Client: The target is the 25S rRNA (uridine-N(3))-methyltransferase BMT5-like domain-containing protein from Mesangiospermae, or possibly one domain of it.

Target sequence: MGEIFKLDNELGESEKWIQHYSSHHKILLVGEGDFSFAACSAKSFGSADNKVATSLDSKELLMAKYSRAASNLKELEESGCTILHEVDAHTMSQHPMLYSKSFDRIVFNFPHAGFHFNYREHDLFLIQRHQELVRGFLKSAMNMLKENGEIHVTHKTAYPFNRWEIEMLGVGFGLRLVEKVPFYLWHYPGYQNKRGDGSRCDESFPVGVCSSFKFAKK

Starting nanobody, numbered straight along the chain: QVQLVETGGGLVQAGGSLRLSCAASGSIFYINEMGWFRQAPGKEREFVATIRLRGRRTYYADSVKGRFTISRDNGKNMVYLQMHSLKPEDTAIYYCAANDSDGGDPGDGNYYWGQGTQVTVSS

In silico complex, binder last:
Amino acid sequence: MGEIFKLDNELGESEKWIQHYSSHHKILLVGEGDFSFAACSAKSFGSADNKVATSLDSKELLMAKYSRAASNLKELEESGCTILHEVDAHTMSQHPMLYSKSFDRIVFNFPHAGFHFNYREHDLFLIQRHQELVRGFLKSAMNMLKENGEIHVTHKTAYPFNRWEIEMLGVGFGLRLVEKVPFYLWHYPGYQNKRGDGSRCDESFPVGVCSSFKFAKK
Amino acid sequence: QVQLVETGGGLVQAGGSLRLSCAASGSIFYINEMGWFRQAPGKEREFVATIRLRGRRTYYADSVKGRFTISRDNGKNMVYLQMHSLKPEDTAIYYCAANDSDGGDPGDGNYYWGQGTQVTVSS
């Protein structure tokens, strides 16, 4: 929502905010779908020179899956955002473009390991696969986080998604939970949370009750 | 419609190796995971190994970890199962499988199975 206090960056530009994110933050966005979250952020900040947006898809697959991907990528390029394709959250800290960088915010919205044939969201096997993804993300993110930075995981909190136990995964890596705040999709104009897999990949899914889990180093 | 064709099965002595191949054809654009299941006579079909087609994450049944390796070629429509240190217990019909499940409910996606290829491990 609104900002009470703004600070200039080193180039004399006024600080701008969208919810938890500042134009002055060096931000890594992980697991983007159609890049609409990144595009929303860049539009709010006016520039994105200190932002890196990544997705697992190749550029070719991304363009085939999502109707808005082309326009979102163009907006990001024009805003100065670094766009990286085929970035795996488990290994991103070793990526040639990332291995020497540290971030103020590392954000993964709605991580999901996909489905395994006929297993459902409440099946323990599938939950464990999702937890493995979140663990891989957290491990990589810890190696890329500035001392006072935060790692944000946005996740559904109703059954069966509460059984992923996001807080305990973070604590297990020695992170502390700074804050757990409700997430509202309408706070991010233009962001569309995409299914990402299968023939309905470009459809949004209902987020329901969800929160952003904010972690910091101890 | 997706068709899966397995090759590479056969008879091998215990301790030996085999490499199974699965060729996918048809409407494969939305396939998000491929892999292998097996079924021994009188037993339920069981998970062996799968690979996500984005990110190339692999998953293995405990009984085959360290002995089997699933991989895919960069052309995106072939999946392989390299099997080493084979045991008589690995004797089964091996099925290639694929899905285009898009999340939410298993009934929302399609599951595809090959015809199977026999692997027989003699002692």
């Amino acid at each position: 929502m609104g900002e009470i206090f703004k600070l200039d960056n080193e180039l004399g530009e006024s600080e701008k905010w969208i919810q938890h994110y500042s134009s002055h933050h060096k931000i890594l966005l992980v697991g983007e779908g159609d890049f609409s979250f990144a595009a929303c952020s860049a539009k709010s900040f006016g520039s994105a020179d200190n932002k890196v947006a990544t997705s697992l898809d190749s550029k070719e697959l991304l363009m085939a899956k999502y109707s808005r991907a082309a326009s979102n990528l163009k907006e990001l390029e024009e805003s100065g955002c670094t766009i990286l394709h085929e970035v795996d959250a488990h290994t991103m800290s070793q990526h040639p473009m990332l291995y020497s960088k540290s971030f103020d915010r590392i954000v993964f919205n709605f991580p999901h390991a996909g489905f395994h044939f006929n297993y459902r969201e409440h099946d323990l096997f599938l939950i464990q696969r999702h937890q493995e993804l979140v663990r891989g993300f957290l491990k990589s993110a810890m190696n890329m986080l500035k001392e006072n930075g935060e790692i944000h995981v946005t996740h559904k909190t109703a059954y069966p998604f509460n059984r992923w136990e996001i807080e305990m995964l973070g604590v297990g890596f020695g992170l502390r939970l700074v804050e757990k705040v409700p997430f509202y999709l309408w706070h991010y104009p233009g962001y569309q949370n995409k299914r990402g897999d299968g023939s309905r990949c470009d459809e949004s899914f209902p987020v329901g009750v969800c929160s952003s889990f904010k972690f910091a180093k101890k | 419609q997706v068709q899966l064709v397995e090759t590479g099965g056969g008879l091998v002595q215990a301790g030996g190796s085999l490499r199974l191949s699965c060729a996918a054809s048809g409407s494969i654009f939305y396939i998000n995971e491929m892999g292998w299941f097996r079924q021994a006579p009188g037993k339920e079909r069981e998970f062996v190994a799968t690979i996500r087609l984005r990110g190339r994450r692999t998953y293995y049944a405990d009984s085959v970890k360290g002995r089997f390796t699933i991989s895919r070629d960069n052309g995106k429509n072939m999946v392989y199962l390299q099997m080493h240190s084979l045991k008589p217990e690995d004797t089964a019909i091996y099925y290639c499988a694929a899905n285009d499940s898009d999340g939410g409910d298993p009934g929302d996606g399609n599951y595809y199975w090959g015809q199977g290829t026999q692997v027989t491990v003699s002692s």

Consultant: Every structure and outcome here is a model's prediction rather than a measurement.

Client: What happens to binding if we put Gly55Arg in the nanobody's CDR2 and Ala97Trp in its CDR3?

Consultant: The starting design, our template, has no reliable placement on the target, so neither old residue has known contacts. Predicted binding gets weaker. The mutant has no trustworthy pose either, leaving nothing to show why these two much larger side chains fare poorly.

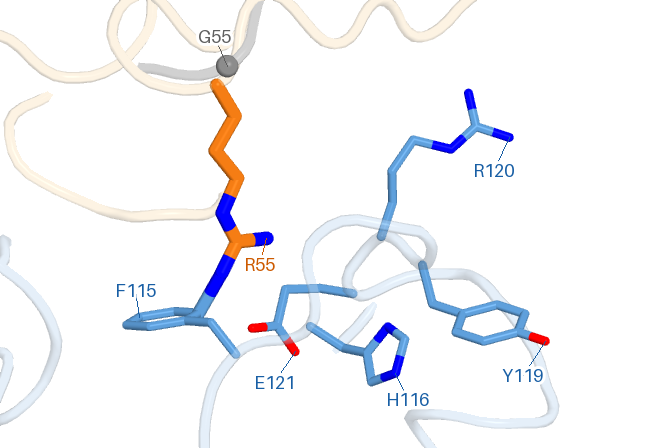
Gly55Arg near target Phe115, His116 and Arg120, with the old binder laid onto the new pose, the old side chain gray, the new one orange and target residues blue. The close-ups each come from a single predicted structure, whose polar contacts are dashed; the text counts only contacts that most of the models share.

Client: How would you classify the effect of Ala97Met with Asn99Leu, both in CDR3: increased, decreased or unchanged binding?

Consultant: Neither original residue has an identifiable partner. Binding is predicted to decrease. The loop becomes more hydrophobic, which can help when there is a matching surface to bury it against, but no dependable complex emerges.

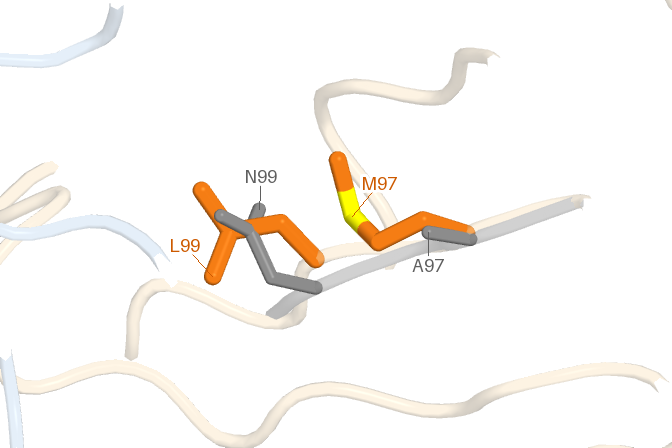
Ala97Met and Asn99Leu, with the old binder laid onto the new pose and no target residue close enough to draw.

Client: Does a mutant with Asn32Val in CDR1 and Arg57Leu in CDR2 bind less well than the template?

Consultant: What Asn32 and Arg57 touch is unknown at this point. Yes, it is expected to bind less well. Two hydrogen-bonding side chains and a positive charge are lost, but the pose remains uncertain, so I can't tie the decline to either mutation.

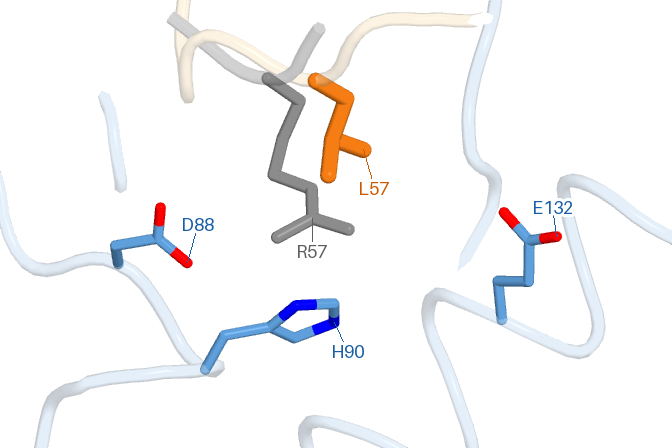
Arg57Leu with target Asp88, His90 and Glu132.

Client: Is the CDR3 mutant with Asp100Tyr and Pro106Ser worse at binding than the template?

Consultant: I can't place the aspartate or the proline against the target. Yes, it is worse in the prediction. Tyrosine trades a charge for a broad ring, and serine frees the backbone that proline restrains. With no credible pose, the cause stays open.

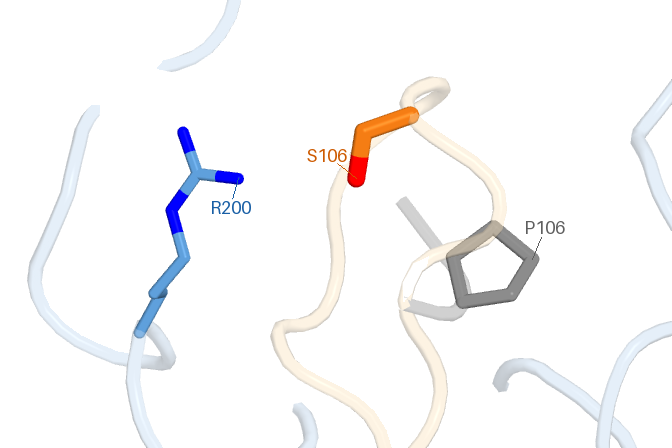
Pro106Ser near target Arg200, with the old binder laid onto the new pose.

Client: Does Ala97Arg with Tyr111Thr leave binding unchanged?

Consultant: These sit at opposite ends of CDR3, with no established contacts. No, computed binding goes down, and the placement is still unreliable. Tryptophan, methionine and arginine at 97 have all appeared in poorer mutants. That might mean the position prefers something small, though each came with another mutation.

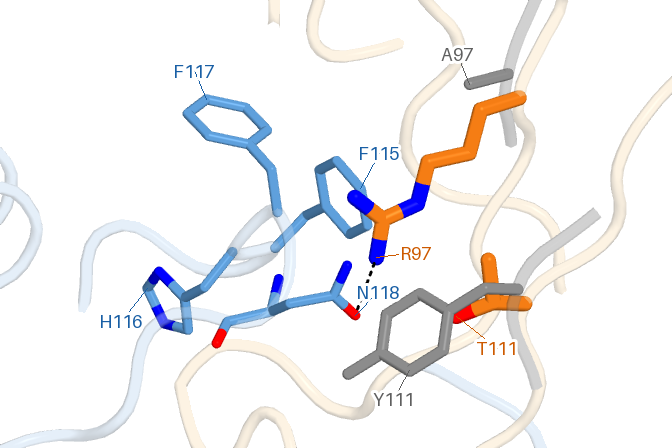
Ala97Arg and Tyr111Thr with target Phe115, His116, Phe117 and Asn118.

Client: What if we go with Gly55Ile in CDR2 and Asp102Ser in CDR3?

Consultant: Here too, the old residues have no contacts I can trust. Predicted binding is roughly unchanged, and the mutant finds no definite pose. Both mutations could be neutral, or their effects could cancel. We keep the starting template.

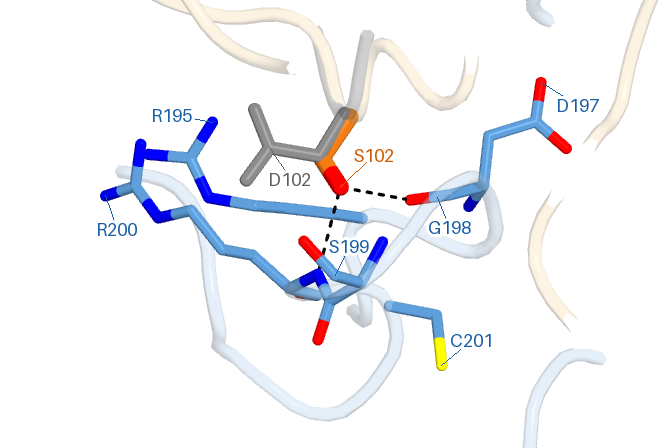
Asp102Ser with target Arg195, Asp197 and Arg200.

Client: Take Tyr30Val alone, in CDR1. Is binding increased, decreased or unchanged?

Consultant: Tyr30 has no assigned partner. Decreased, according to the model. As a lone mutation, this does show that a short, branched hydrocarbon is a poorer choice than tyrosine here, although the uncertain pose can't tell us why.

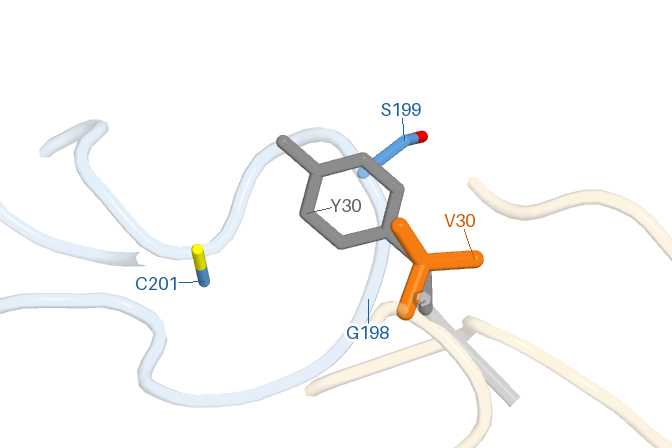
Tyr30Val with target Gly198, Ser199 and Cys201.

Client: Does Tyr30Asn bind less well than the template?

Consultant: It replaces the same tyrosine, whose contacts are unresolved. Yes, modelled binding is weaker, again without a dependable pose. Since both a nonpolar and a polar replacement fall short, I infer that tyrosine's size or aromatic ring is useful.

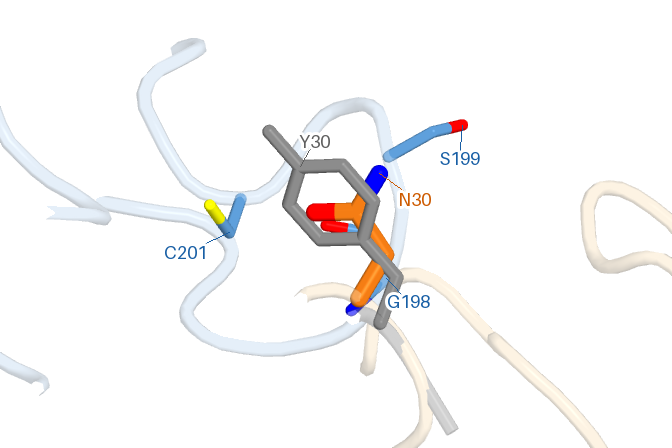
Tyr30Asn with target Gly198, Ser199 and Cys201.

Client: Is Arg54Gly in CDR2, paired with Asp108Glu in CDR3, worse at binding?

Consultant: The template gives no firm partners for either. Yes, the pair is predicted to be worse. Removing an entire charged side chain is more drastic than lengthening an acid by one carbon, but the mutations aren't separated and no convincing complex forms.

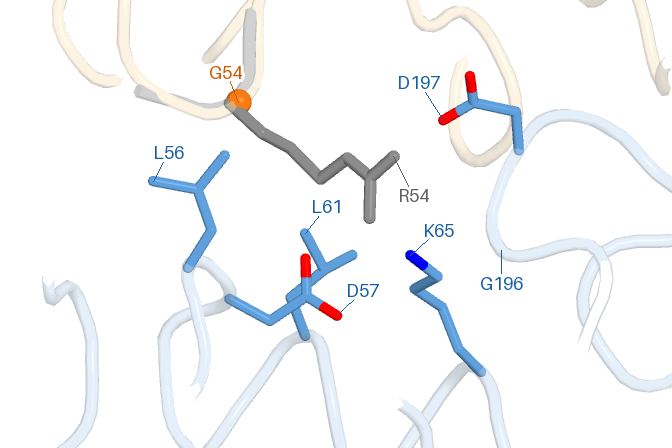
Arg54Gly with target Leu56, Asp57, Leu61 and Asp197.

Client: Does binding stay the same with Thr50Lys in CDR2 and Ser101Gly in CDR3?

Consultant: I can't say what either small hydroxyl side chain touches. No, expected binding drops. One mutation adds a long, positive side chain and the other loosens a loop, but the placement is too doubtful to explain the result. The template remains the starting design.

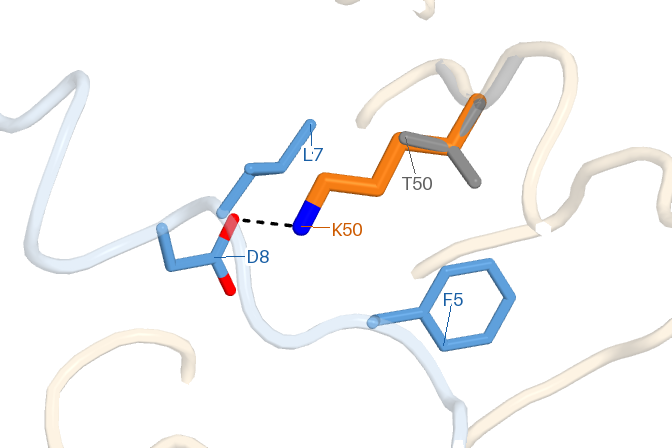
Thr50Lys near target Phe5, Leu7 and Asp8, with the old binder laid onto the new pose.

Client: What happens with Asp102Ser and Gly103Lys, side by side in CDR3?

Consultant: Neither Asp102 nor Gly103 has a defined contact. Predicted binding improves, and a confident pose appears. The nanobody's Ser102 rests against target Arg195 and hydrogen-bonds to the backbone of target Asp197 and Arg200. Its Lys103 lies along target His112, Arg195 and Phe205, hydrogen-bonds to the backbone of target Phe110, and uses its own backbone to bond with Arg195.

Serine probably suits a close approach to the target's loop, while lysine offers a long hydrocarbon stem for packing and an amino tip that can reach a backbone carbonyl. Asp102Ser brought no gain alongside Gly55Ile, which hints that the lysine matters, but neither mutation appears alone. This mutant becomes the template.

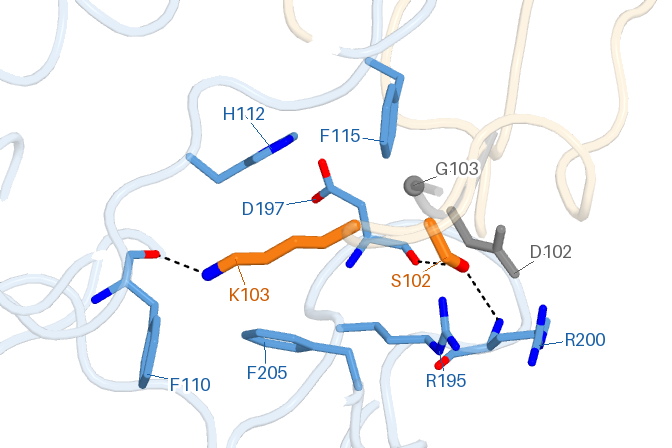
Asp102Ser and Gly103Lys with target Phe110, His112, Arg195, Asp197, Arg200 and Phe205.

Client: How would you classify Gly104Tyr, the next position along CDR3?

Consultant: In the template, Gly104 only grazes target Phe115 and Arg195. The prediction is increased binding. Tyr104 settles against target His112, Lys156, Phe161 and Phe205, and over in CDR2, the nanobody's Arg57 gains a hydrogen bond to target His90.

This is the only mutation, so it earns the credit. The likely reason is that its ring fills a largely aromatic pocket that glycine, with no side chain, leaves empty. Tyr104 joins Ser102 and Lys103 in the template.

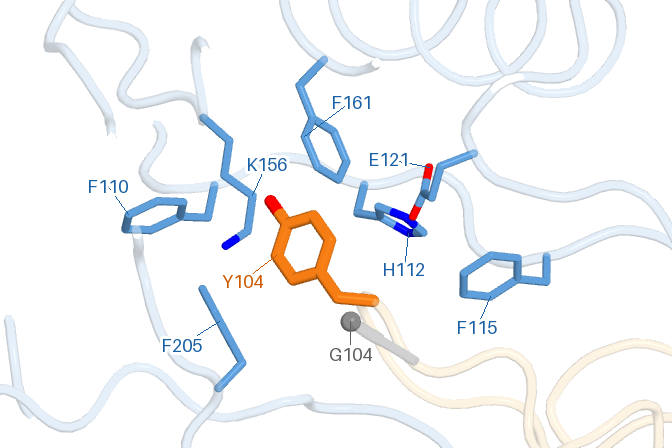
Gly104Tyr with target His112, Lys156, Phe161 and Phe205.

Client: Does the mutant with Asp100Asn and Pro106Ser, both in CDR3, bind less well than that template?

Consultant: Asp100 brushes target Gly198 and Ser199, while Pro106 sits against target Phe115 and Arg120. No, it is predicted to bind better. Asn100 keeps the same light touch and Ser106 only skims Phe115, so their own contacts don't explain the gain.

Nearby, the nanobody's Asn99 gains a hydrogen bond to the backbone of target Phe115, and its Ser102 now packs against target Arg200. Removing a charge and a rigid proline may let the loop seat itself better. Pro106Ser was also in a poorer mutant, with Asp100Tyr on the starting design, so any benefit may depend on its surroundings. Both mutations carry forward.

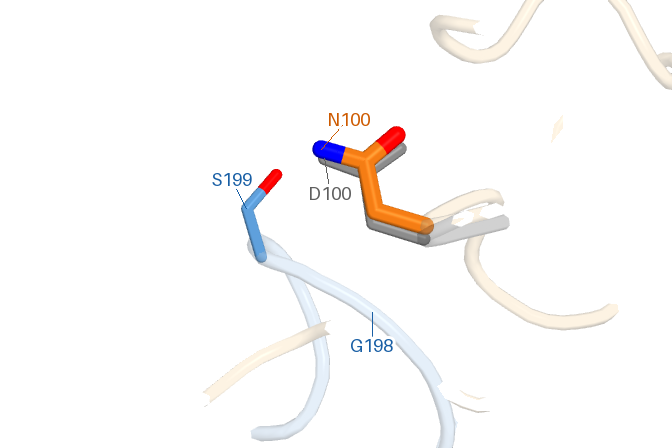
Asp100Asn with target Gly198 and Ser199.

Client: Is a mutant with Tyr59Phe in CDR2 and Ser102Arg in CDR3 worse at binding than the template?

Consultant: Tyr59 leans on target Arg129. Ser102 packs against target Arg195 and Arg200 and hydrogen-bonds to the backbone of target Asp197 and Arg200. Yes, it is predicted to be far worse. Phe59 keeps the Arg129 contact and adds target Phe125. Arg102 still meets both target arginines, but loses serine's hydrogen bonds and brings its positive charge close to Arg200.

The nanobody's Lys103 also switches its hydrogen bond from the backbone of target His112 to that of Phe110, and stops packing against target Gly114 and Asp197. Its Arg52 gains a hydrogen bond to the backbone of target Ala113, and its Asn100 packs against target Gly198, evidently without making up the loss. I suspect repulsion and lost hydrogen bonds at 102, though Tyr59Phe can't be ruled out. The template stands.

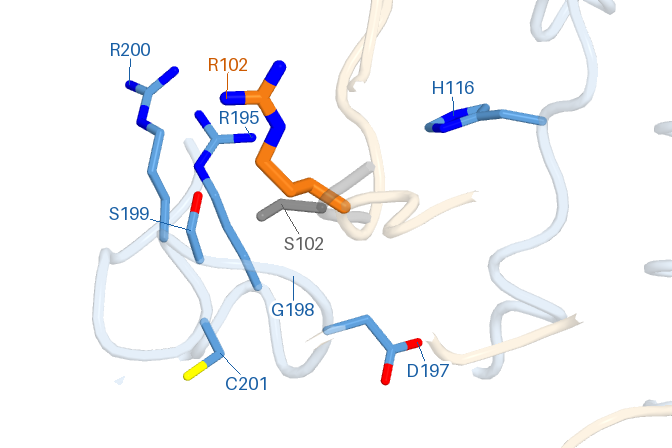
Ser102Arg with target Arg195, Asp197 and Arg200.

Client: Which design is best overall?

Consultant: The one carrying Asp100Asn, Asp102Ser, Gly103Lys, Gly104Tyr and Pro106Ser, all in CDR3. It is predicted to bind far better than the start, with a confidently modelled interface.

Its sequence is: QVQLVETGGGLVQAGGSLRLSCAASGSIFYINEMGWFRQAPGKEREFVATIRLRGRRTYYADSVKGRFTISRDNGKNMVYLQMHSLKPEDTAIYYCAANNSSKYDSGDGNYYWGQGTQVTVSS

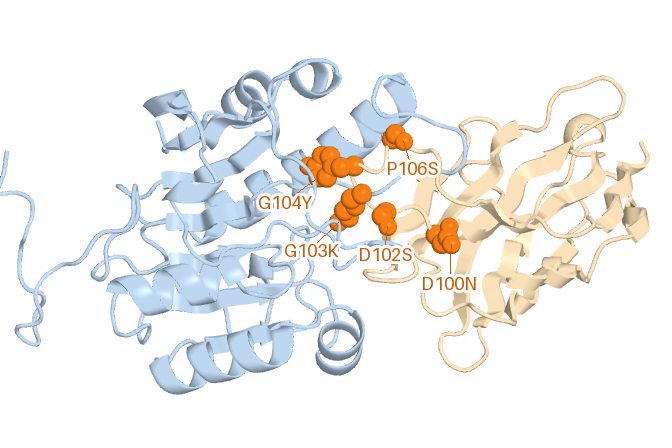
The whole final complex, with the target pale blue, the binder pale orange and side chains that differ from the start as orange spheres.

Client: So what does this target want from a binder?

Consultant: The predictions favor a CDR3 that engages two target loops, Phe110 to Asn118 and Arg195 to Phe205. They favor a small, neutral hydrogen-bonding residue at nanobody position 102, a long lysine at 103 that reaches the target's backbone, and an aromatic ring at 104 against target His112, Phe161 and Phe205. Asparagine at 100 and serine at 106 are favored as a pair.

Unchanged nanobody residues supply the rest of the modelled interface. Phe37, Phe47, Thr50, Ala97, Asn99 and Tyr111 gather around target His116 and Phe117. Opposite charges pair up: nanobody Glu33 with target Arg129, Arg52 with target Asp197, Arg54 with target Asp57 and Asp197, and Asp105 with target Arg200. The nanobody's Tyr30 covers target Gly198 and Ser199.

The predictions argue against shrinking Tyr30 to valine or asparagine. More tentatively, since these mutations came in pairs, they suggest avoiding bulk at 97, the removal of Arg54, and a large positive side chain at 102 beside the target's arginines.